User: The target is an ADP ribosyltransferase domain-containing protein from Lactobacillus.

Target sequence: MAISKYTSSDSYKINAALRHGEELDDDMKNLQYYLDSALTKLPKYDGDKPLQRDYFFTPDGAMEFMQQFTDGDEFMDKAYISSSKGHYGEGTEQVHVTIVKSETGRDISKYNSDEKEVLFARNTKFRVSNIKLGDDDIWYMDWSEIVE

Starting minibinder: GVPPWMKRMLRKVLKRVRELSKESKEKAAAYLRRFERKAGRLGKEQGIPTELLILMRNASPETIEEVIRELEKITA

Backbone model:
Amino acid sequence: MAISKYTSSDSYKINAALRHGEELDDDMKNLQYYLDSALTKLPKYDGDKPLQRDYFFTPDGAMEFMQQFTDGDEFMDKAYISSSKGHYGEGTEQVHVTIVKSETGRDISKYNSDEKEVLFARNTKFRVSNIKLGDDDIWYMDWSEIVE
Amino acid sequence: GVPPWMKRMLRKVLKRVRELSKESKEKAAAYLRRFERKAGRLGKEQGIPTELLILMRNASPETIEEVIRELEKITA
């Protein structure tokens, strides 16, 4: 239920609130509670293929977004991070992230057959590498999960 | 109207929909629904008509040709 609700429509609202430190309404508090619980029980993604995460921005928005990352630095996302075992934006995105190492990502693909989704819990940390602007005007970078 | 960079993005979408539709209209429909789910908010902010976004969100084998026609209009 919580996973299906997250994958269908509610991810934008809860993730925006988490990233900005905003108070969640009651529906989002319930979603967070049950989603956190469910994620501890689902199988971890253990495949050899890297995961993909694509962002859709204006060109200026992509440039501004990329300014927060420096090669070799760590960052933590306060929200849930969705990724895909397959193709994501297929060249329509403005930023393409390859998650090269997943330690705690949970395979949730059975809850939405349109998505080959692996979901990371709140407060997952990554190390960034290989930042570049491609000839196709897409920003690329790699994320490698850090487990402490 | 949408900005030129958005027209370039939508031309990629149109090309992919045409390719997928040759294989299976359901695959083309699923692609459109996924694209709208991921990029629809940005598209609305950048001037894609709400009617087209709704067509993408509800894309089905029966509506693919209509969506293609609307994509052709906005990318012309």

Model: Every verdict on binding comes from a prediction of the interface, so structures and outcomes alike are computed rather than measured.

User: Would V13Q+F35Y+K38I+A39W be preferred over the starting design for engaging the target?

Model: No, the starting design is predicted to bind far better. In its second helix, Phe35 rests against the target's Thr92, Ala39 against Phe56, and Lys38 against Phe56 and Tyr88 while pairing with Glu115. Val13, in the first helix, only grazes Thr92. The variant has no reliable docked structure, so crowding by tryptophan and loss of the lysine's charge are only possible explanations.

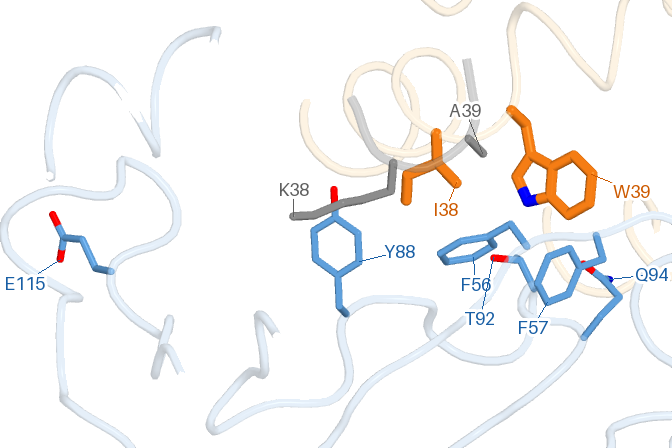
K38I and A39W near the target's Phe56, Tyr88 and Glu115, with old side chains gray, new ones orange and target residues blue. Dashes in these pictures mark polar contacts in a single prediction; the description keeps to bonds found in a majority of the models.

User: Should R33N+R34K+R37E+L42V go into the affinity-maturation round?

Model: No, it seems to undermine predicted binding severely. Binder Arg33 skims the target's Asp114, Arg34 and Arg37 meet Glu115, and Leu42 lies against Phe56 and Phe57. The variant cannot be placed with confidence. Glutamate at 37 may be repelled by its former salt-bridge partner, Glu115, though the other substitutions could contribute.

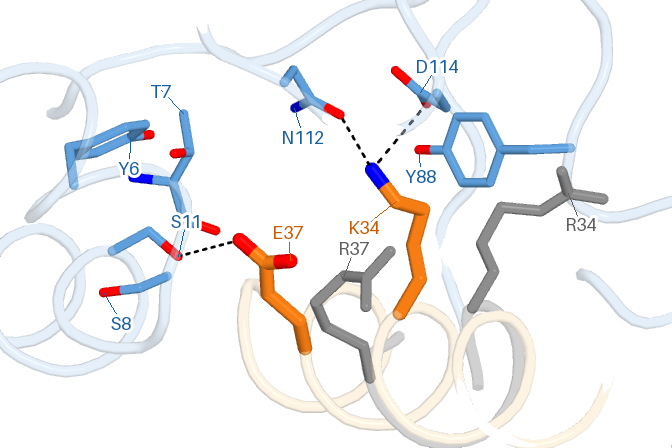
R34K and R37E near the target's Tyr6, Thr7 and Asp114.

User: Choose one label for A30M+R34S: beneficial, detrimental, or neutral.

Model: Beneficial in the prediction, and this becomes the working design. Binder Met30 reaches the target's Asp114, where alanine had no lasting contact. Ser34 hydrogen-bonds to Glu115, which arginine merely leaned on, and binder Phe35 gains contact with Phe56. A small hydroxyl group may suit this acidic loop, but the credit belongs to the pair.

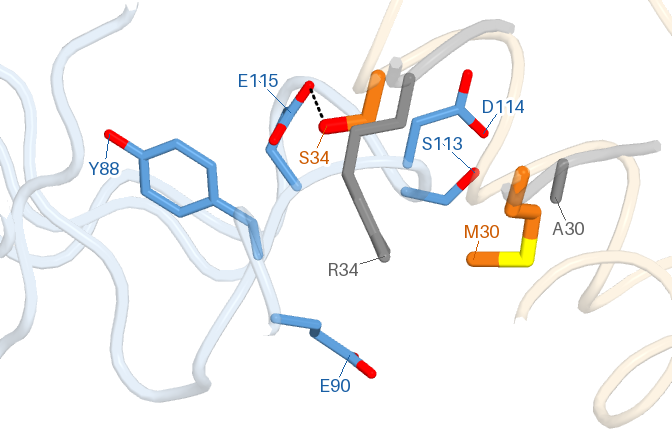
A30M and R34S beside the target's Ser113, Asp114 and Glu115.

User: Is Q46R something I'd regret ordering, binding-wise?

Model: Probably, as predicted binding gets much worse. Gln46, in the binder's second helix, only brushes the target's Thr58, and arginine leaves no dependable model of the complex. Such a light contact doesn't explain so large a loss.

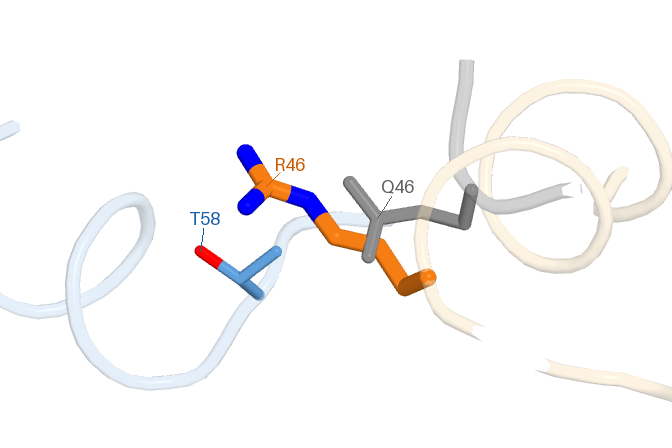
Q46R beside the target's Thr58.

User: I need a binder at least as good as the working design. Does G43L clear that bar?

Model: Yes, it is predicted to surpass it, so Leu43 is carried forward. Neither residue steadily touches the target, and binder Lys12 even loses its packing on the target's Thr92, so the contacts don't explain the gain. Leucine favors helices more than glycine does and may steady the second helix.

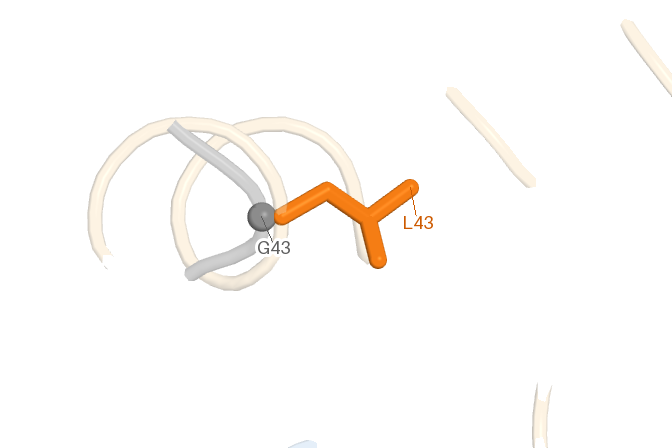
G43L, with no target residue close enough to be drawn.

User: Say whether R16S raises binding.

Model: It doesn't; it sharply lowers predicted binding. Arg16, in the binder's first helix, lies along the target's Glu90 and forms a salt bridge with it. Serine keeps no stable contact here, which suggests that losing the long, positive side chain is costly in this setting.

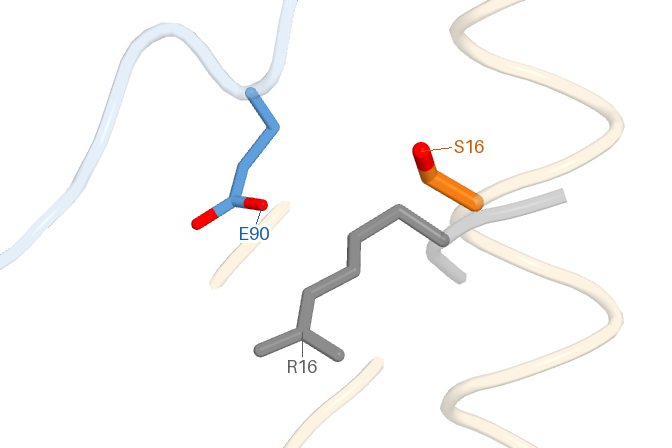
R16S beside the target's Glu90.

User: Would R16S+E19R+K38R+L42F be preferred over the working design?

Model: Yes, it is predicted to bind better and becomes the working design. Binder Arg19 takes over the salt bridge to the target's Glu90, where Glu19 had no steady contact, and Ser16 now hydrogen-bonds to Glu90. Arg38 keeps the lysine's contact with Tyr88 but trades Phe56 and Glu115 for a salt bridge with Asp54. The larger Phe42 covers Thr58 as well as Phe56 and Phe57, and binder Arg37 gains hydrogen bonds to the backbone of Tyr6 and Ser9. Since R16S alone is harmful, its companions apparently compensate, though their shares are unknown.

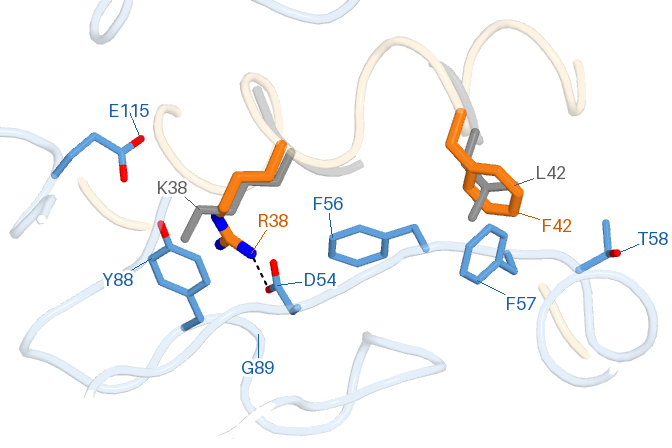
K38R and L42F near the target's Asp54, Phe56, Phe57, Thr58 and Tyr88.

User: Should Y31M go into the affinity-maturation round?

Model: No, it appears to weaken predicted binding greatly. Tyr31, in the binder's second helix, lightly touches the target's Tyr88, Gly89 and Thr92. Methionine settles against Tyr88, but hydrogen bonds vanish from binder Ser16 to Glu90 and from binder Arg37 to the backbone of Tyr6 and Ser9. The rigid ring may help position both helices.

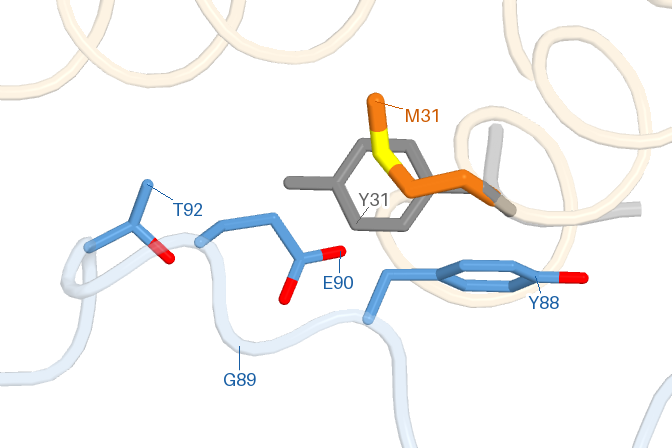
Y31M near the target's Tyr88, Gly89, Glu90 and Thr92.

User: Which label fits R19K: beneficial, detrimental, or neutral?

Model: Neutral in the prediction, so Arg19 stays. Lysine fails to keep the salt bridge to the target's Glu90, and binder Ser16 loses its hydrogen bond there too. Those particular bonds therefore seem dispensable, although a positive charge nearby may still help.

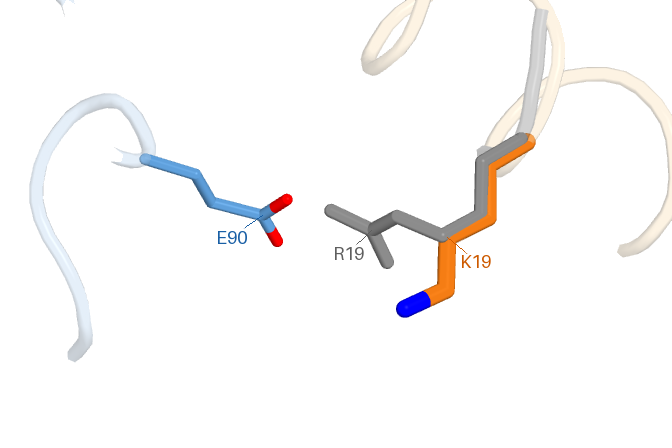
R19K beside the target's Glu90.

User: Would I regret ordering W5M+M9Q?

Model: Probably, since predicted binding falls steeply. In the binder's first helix, Trp5 covers the target's Thr58 and Pro59, whereas methionine reaches only Pro59. Gln9 keeps Met9's contact with Thr92 and adds a hydrogen bond to its backbone. However, binder Phe35 leaves Thr92, Arg37 loses its bond to Ser9, and Arg38 its salt bridge with Asp54. Less nonpolar bulk in the first helix may unsettle the second.

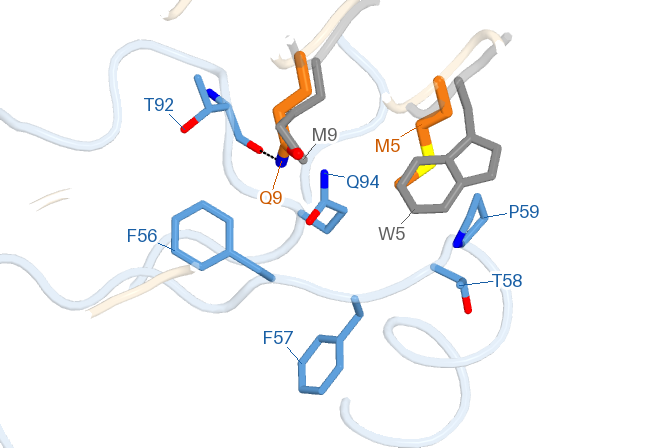
W5M and M9Q near the target's Thr58, Pro59 and Thr92.

User: Is M9V+M30R+F35L+F42L at least as good as the working design?

Model: No, it is predicted to fall short. Binder Val9 still meets the target's Thr92, and Arg30, like methionine, only grazes Asp114. Leu35 keeps Phe56 but loses Thr92, while Leu42 keeps Phe56 and Phe57 but loses Thr58. Packing appears elsewhere, such as binder Trp5 on Gln94, but hydrogen bonds to Glu90 and Tyr6 disappear. The leucines may cover this surface less fully than rings do, though neither is tested alone.

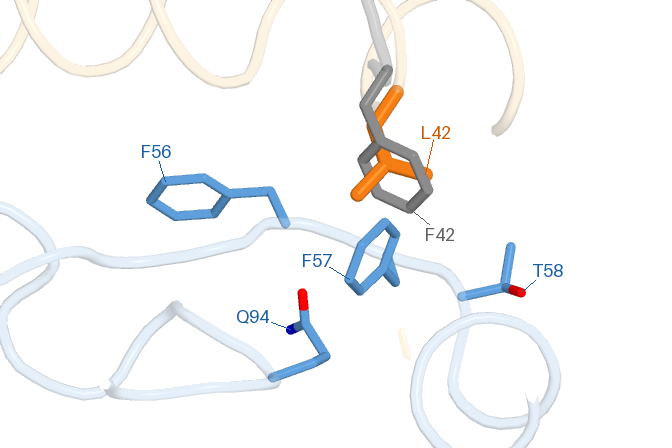
F42L near the target's Phe56, Phe57 and Thr58.

User: Does S16H+A39F raise binding?

Model: It doesn't; predicted binding drops heavily. Binder Ser16 hydrogen-bonds to the target's Glu90 and Ala39 sits against Phe56, but the variant yields no trustworthy complex. Both variants with a large ring at 39 fare badly, hinting at limited room, although each carries other changes.

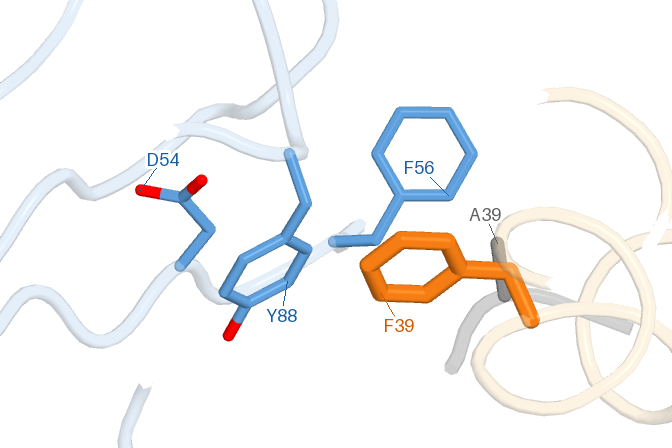
A39F near the target's Asp54, Phe56 and Tyr88.

User: Would R33H+Q46M be preferred for engaging the target?

Model: No, the working design is predicted to bind much better. Its Arg33 now forms a salt bridge with the target's Asp114, which the shorter, mostly neutral histidine doesn't hold. Met46 packs more closely on Thr58 than glutamine does. Binder Arg37 picks up Asp114 but lets go of Tyr6 and Thr7. That rearrangement may be costly, though Q46M could share the blame, given the result for Q46R.

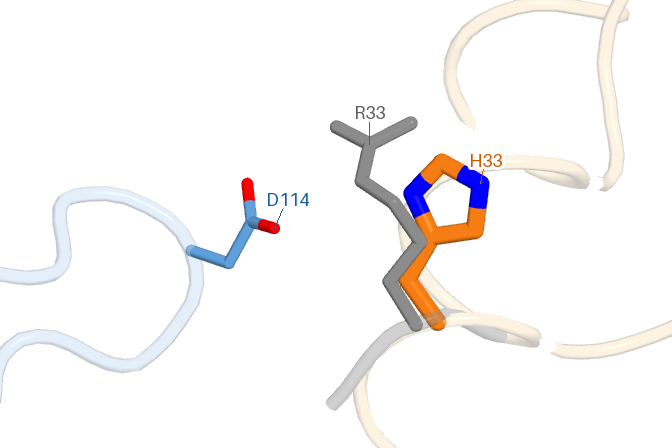
R33H beside the target's Asp114.

User: Should M9S+S16K+S34H+R38I go into the affinity-maturation round?

Model: No, it looks very damaging to predicted binding. It replaces the binder residues that meet the target's Thr92 (Met9), Glu90 (Ser16), Glu115 (Ser34), and Asp54 and Tyr88 (Arg38), and no convincing binding mode emerges. Isoleucine cannot pair with an acid, which may matter here as in the earlier variant containing K38I.

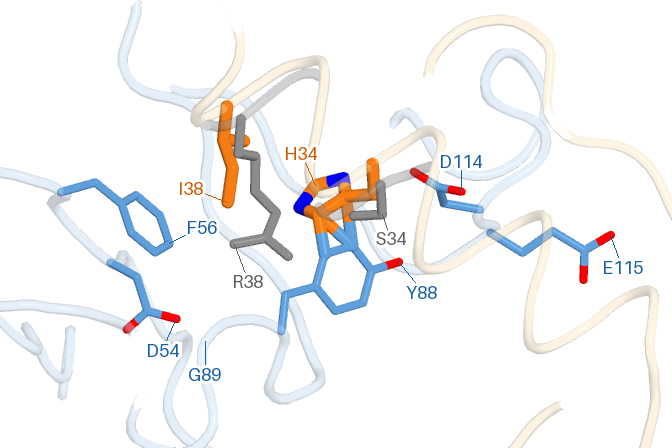
S34H and R38I near the target's Asp54, Tyr88 and Glu115.

User: Is W5F+S34K+R37Y+F42K beneficial, detrimental, or neutral?

Model: Strongly detrimental in the prediction. Binder Arg37 pairs with the target's Glu115 and Glu117 and hydrogen-bonds to the backbone of Tyr6, Thr7 and Ser9, a network tyrosine is unlikely to reproduce. Lys42 would bring charge to Phe56 and Phe57, Phe5 offers Thr58 and Pro59 a smaller ring, and Lys34 replaces the hydroxyl bonded to Glu115. The variant's placement is too uncertain to separate these effects.

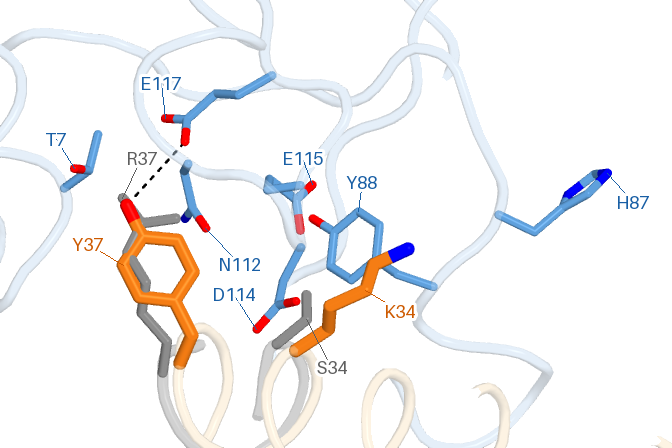
S34K and R37Y near the target's Thr7, Glu115 and Glu117.

User: Is Y31V+F42I an order I'd regret?

Model: Probably, because predicted binding is far weaker. The binder loses the Tyr31 ring beside the target's Tyr88 and the Phe42 ring over Phe56, Phe57 and Thr58, and no reliable complex results. Valine and isoleucine are smaller and less suited to helices, so both coverage and helix stability may suffer.

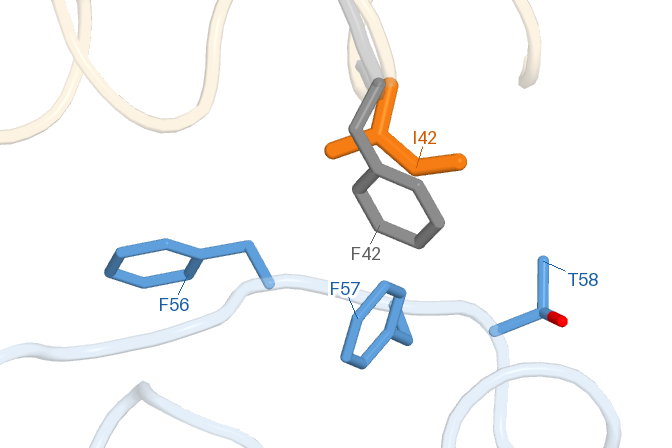
F42I near the target's Phe56, Phe57 and Thr58.

User: Which design is best overall, and what does this target want from a binder?

Model: The best carries R16S+E19R+A30M+R34S+K38R+L42F+G43L. It is predicted to bind far better than the starting design, with a confidently modelled interface.

Final sequence: GVPPWMKRMLRKVLKSVRRLSKESKEKAAMYLRSFERRAGRFLKEQGIPTELLILMRNASPETIEEVIRELEKITA

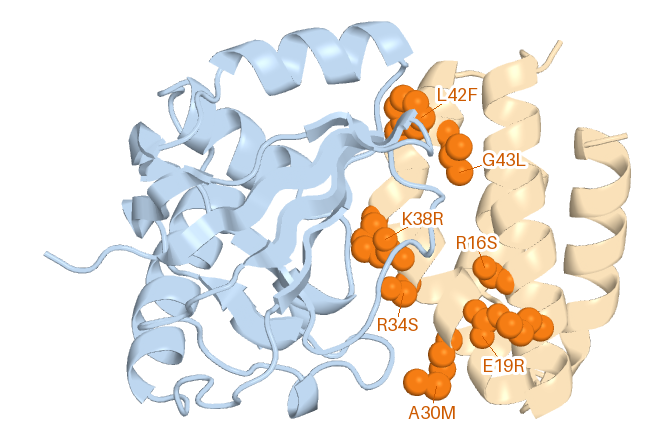
The final complex, with the target pale blue, the binder pale orange and side chains that differ from the start as orange spheres.

The predictions favor large nonpolar side chains over the target's Phe56 to Pro59 stretch and Thr92, supplied by binder Trp5, Met9, Phe35 and Phe42, with a small Ala39 against Phe56. They also favor binder arginines facing the target's acids: Arg33 at Asp114, Arg38 at Asp54, and Arg37 at Glu115, Glu117 and the nearby backbone. Binder Ser34 suits Glu115, and a positive residue at binder position 16 or 19 seems useful near Glu90, with lysine serving about as well as arginine at 19.

Single substitutions support keeping Tyr31, Leu43 and Gln46, although they touch the target little or not at all. The other preferences rest mostly on combined changes and are less certain. On that evidence, the predictions argue against large rings at 39, removing the positive charge at 33, 37 or 38, shrinking the aromatic side chains, and putting a charge at 42.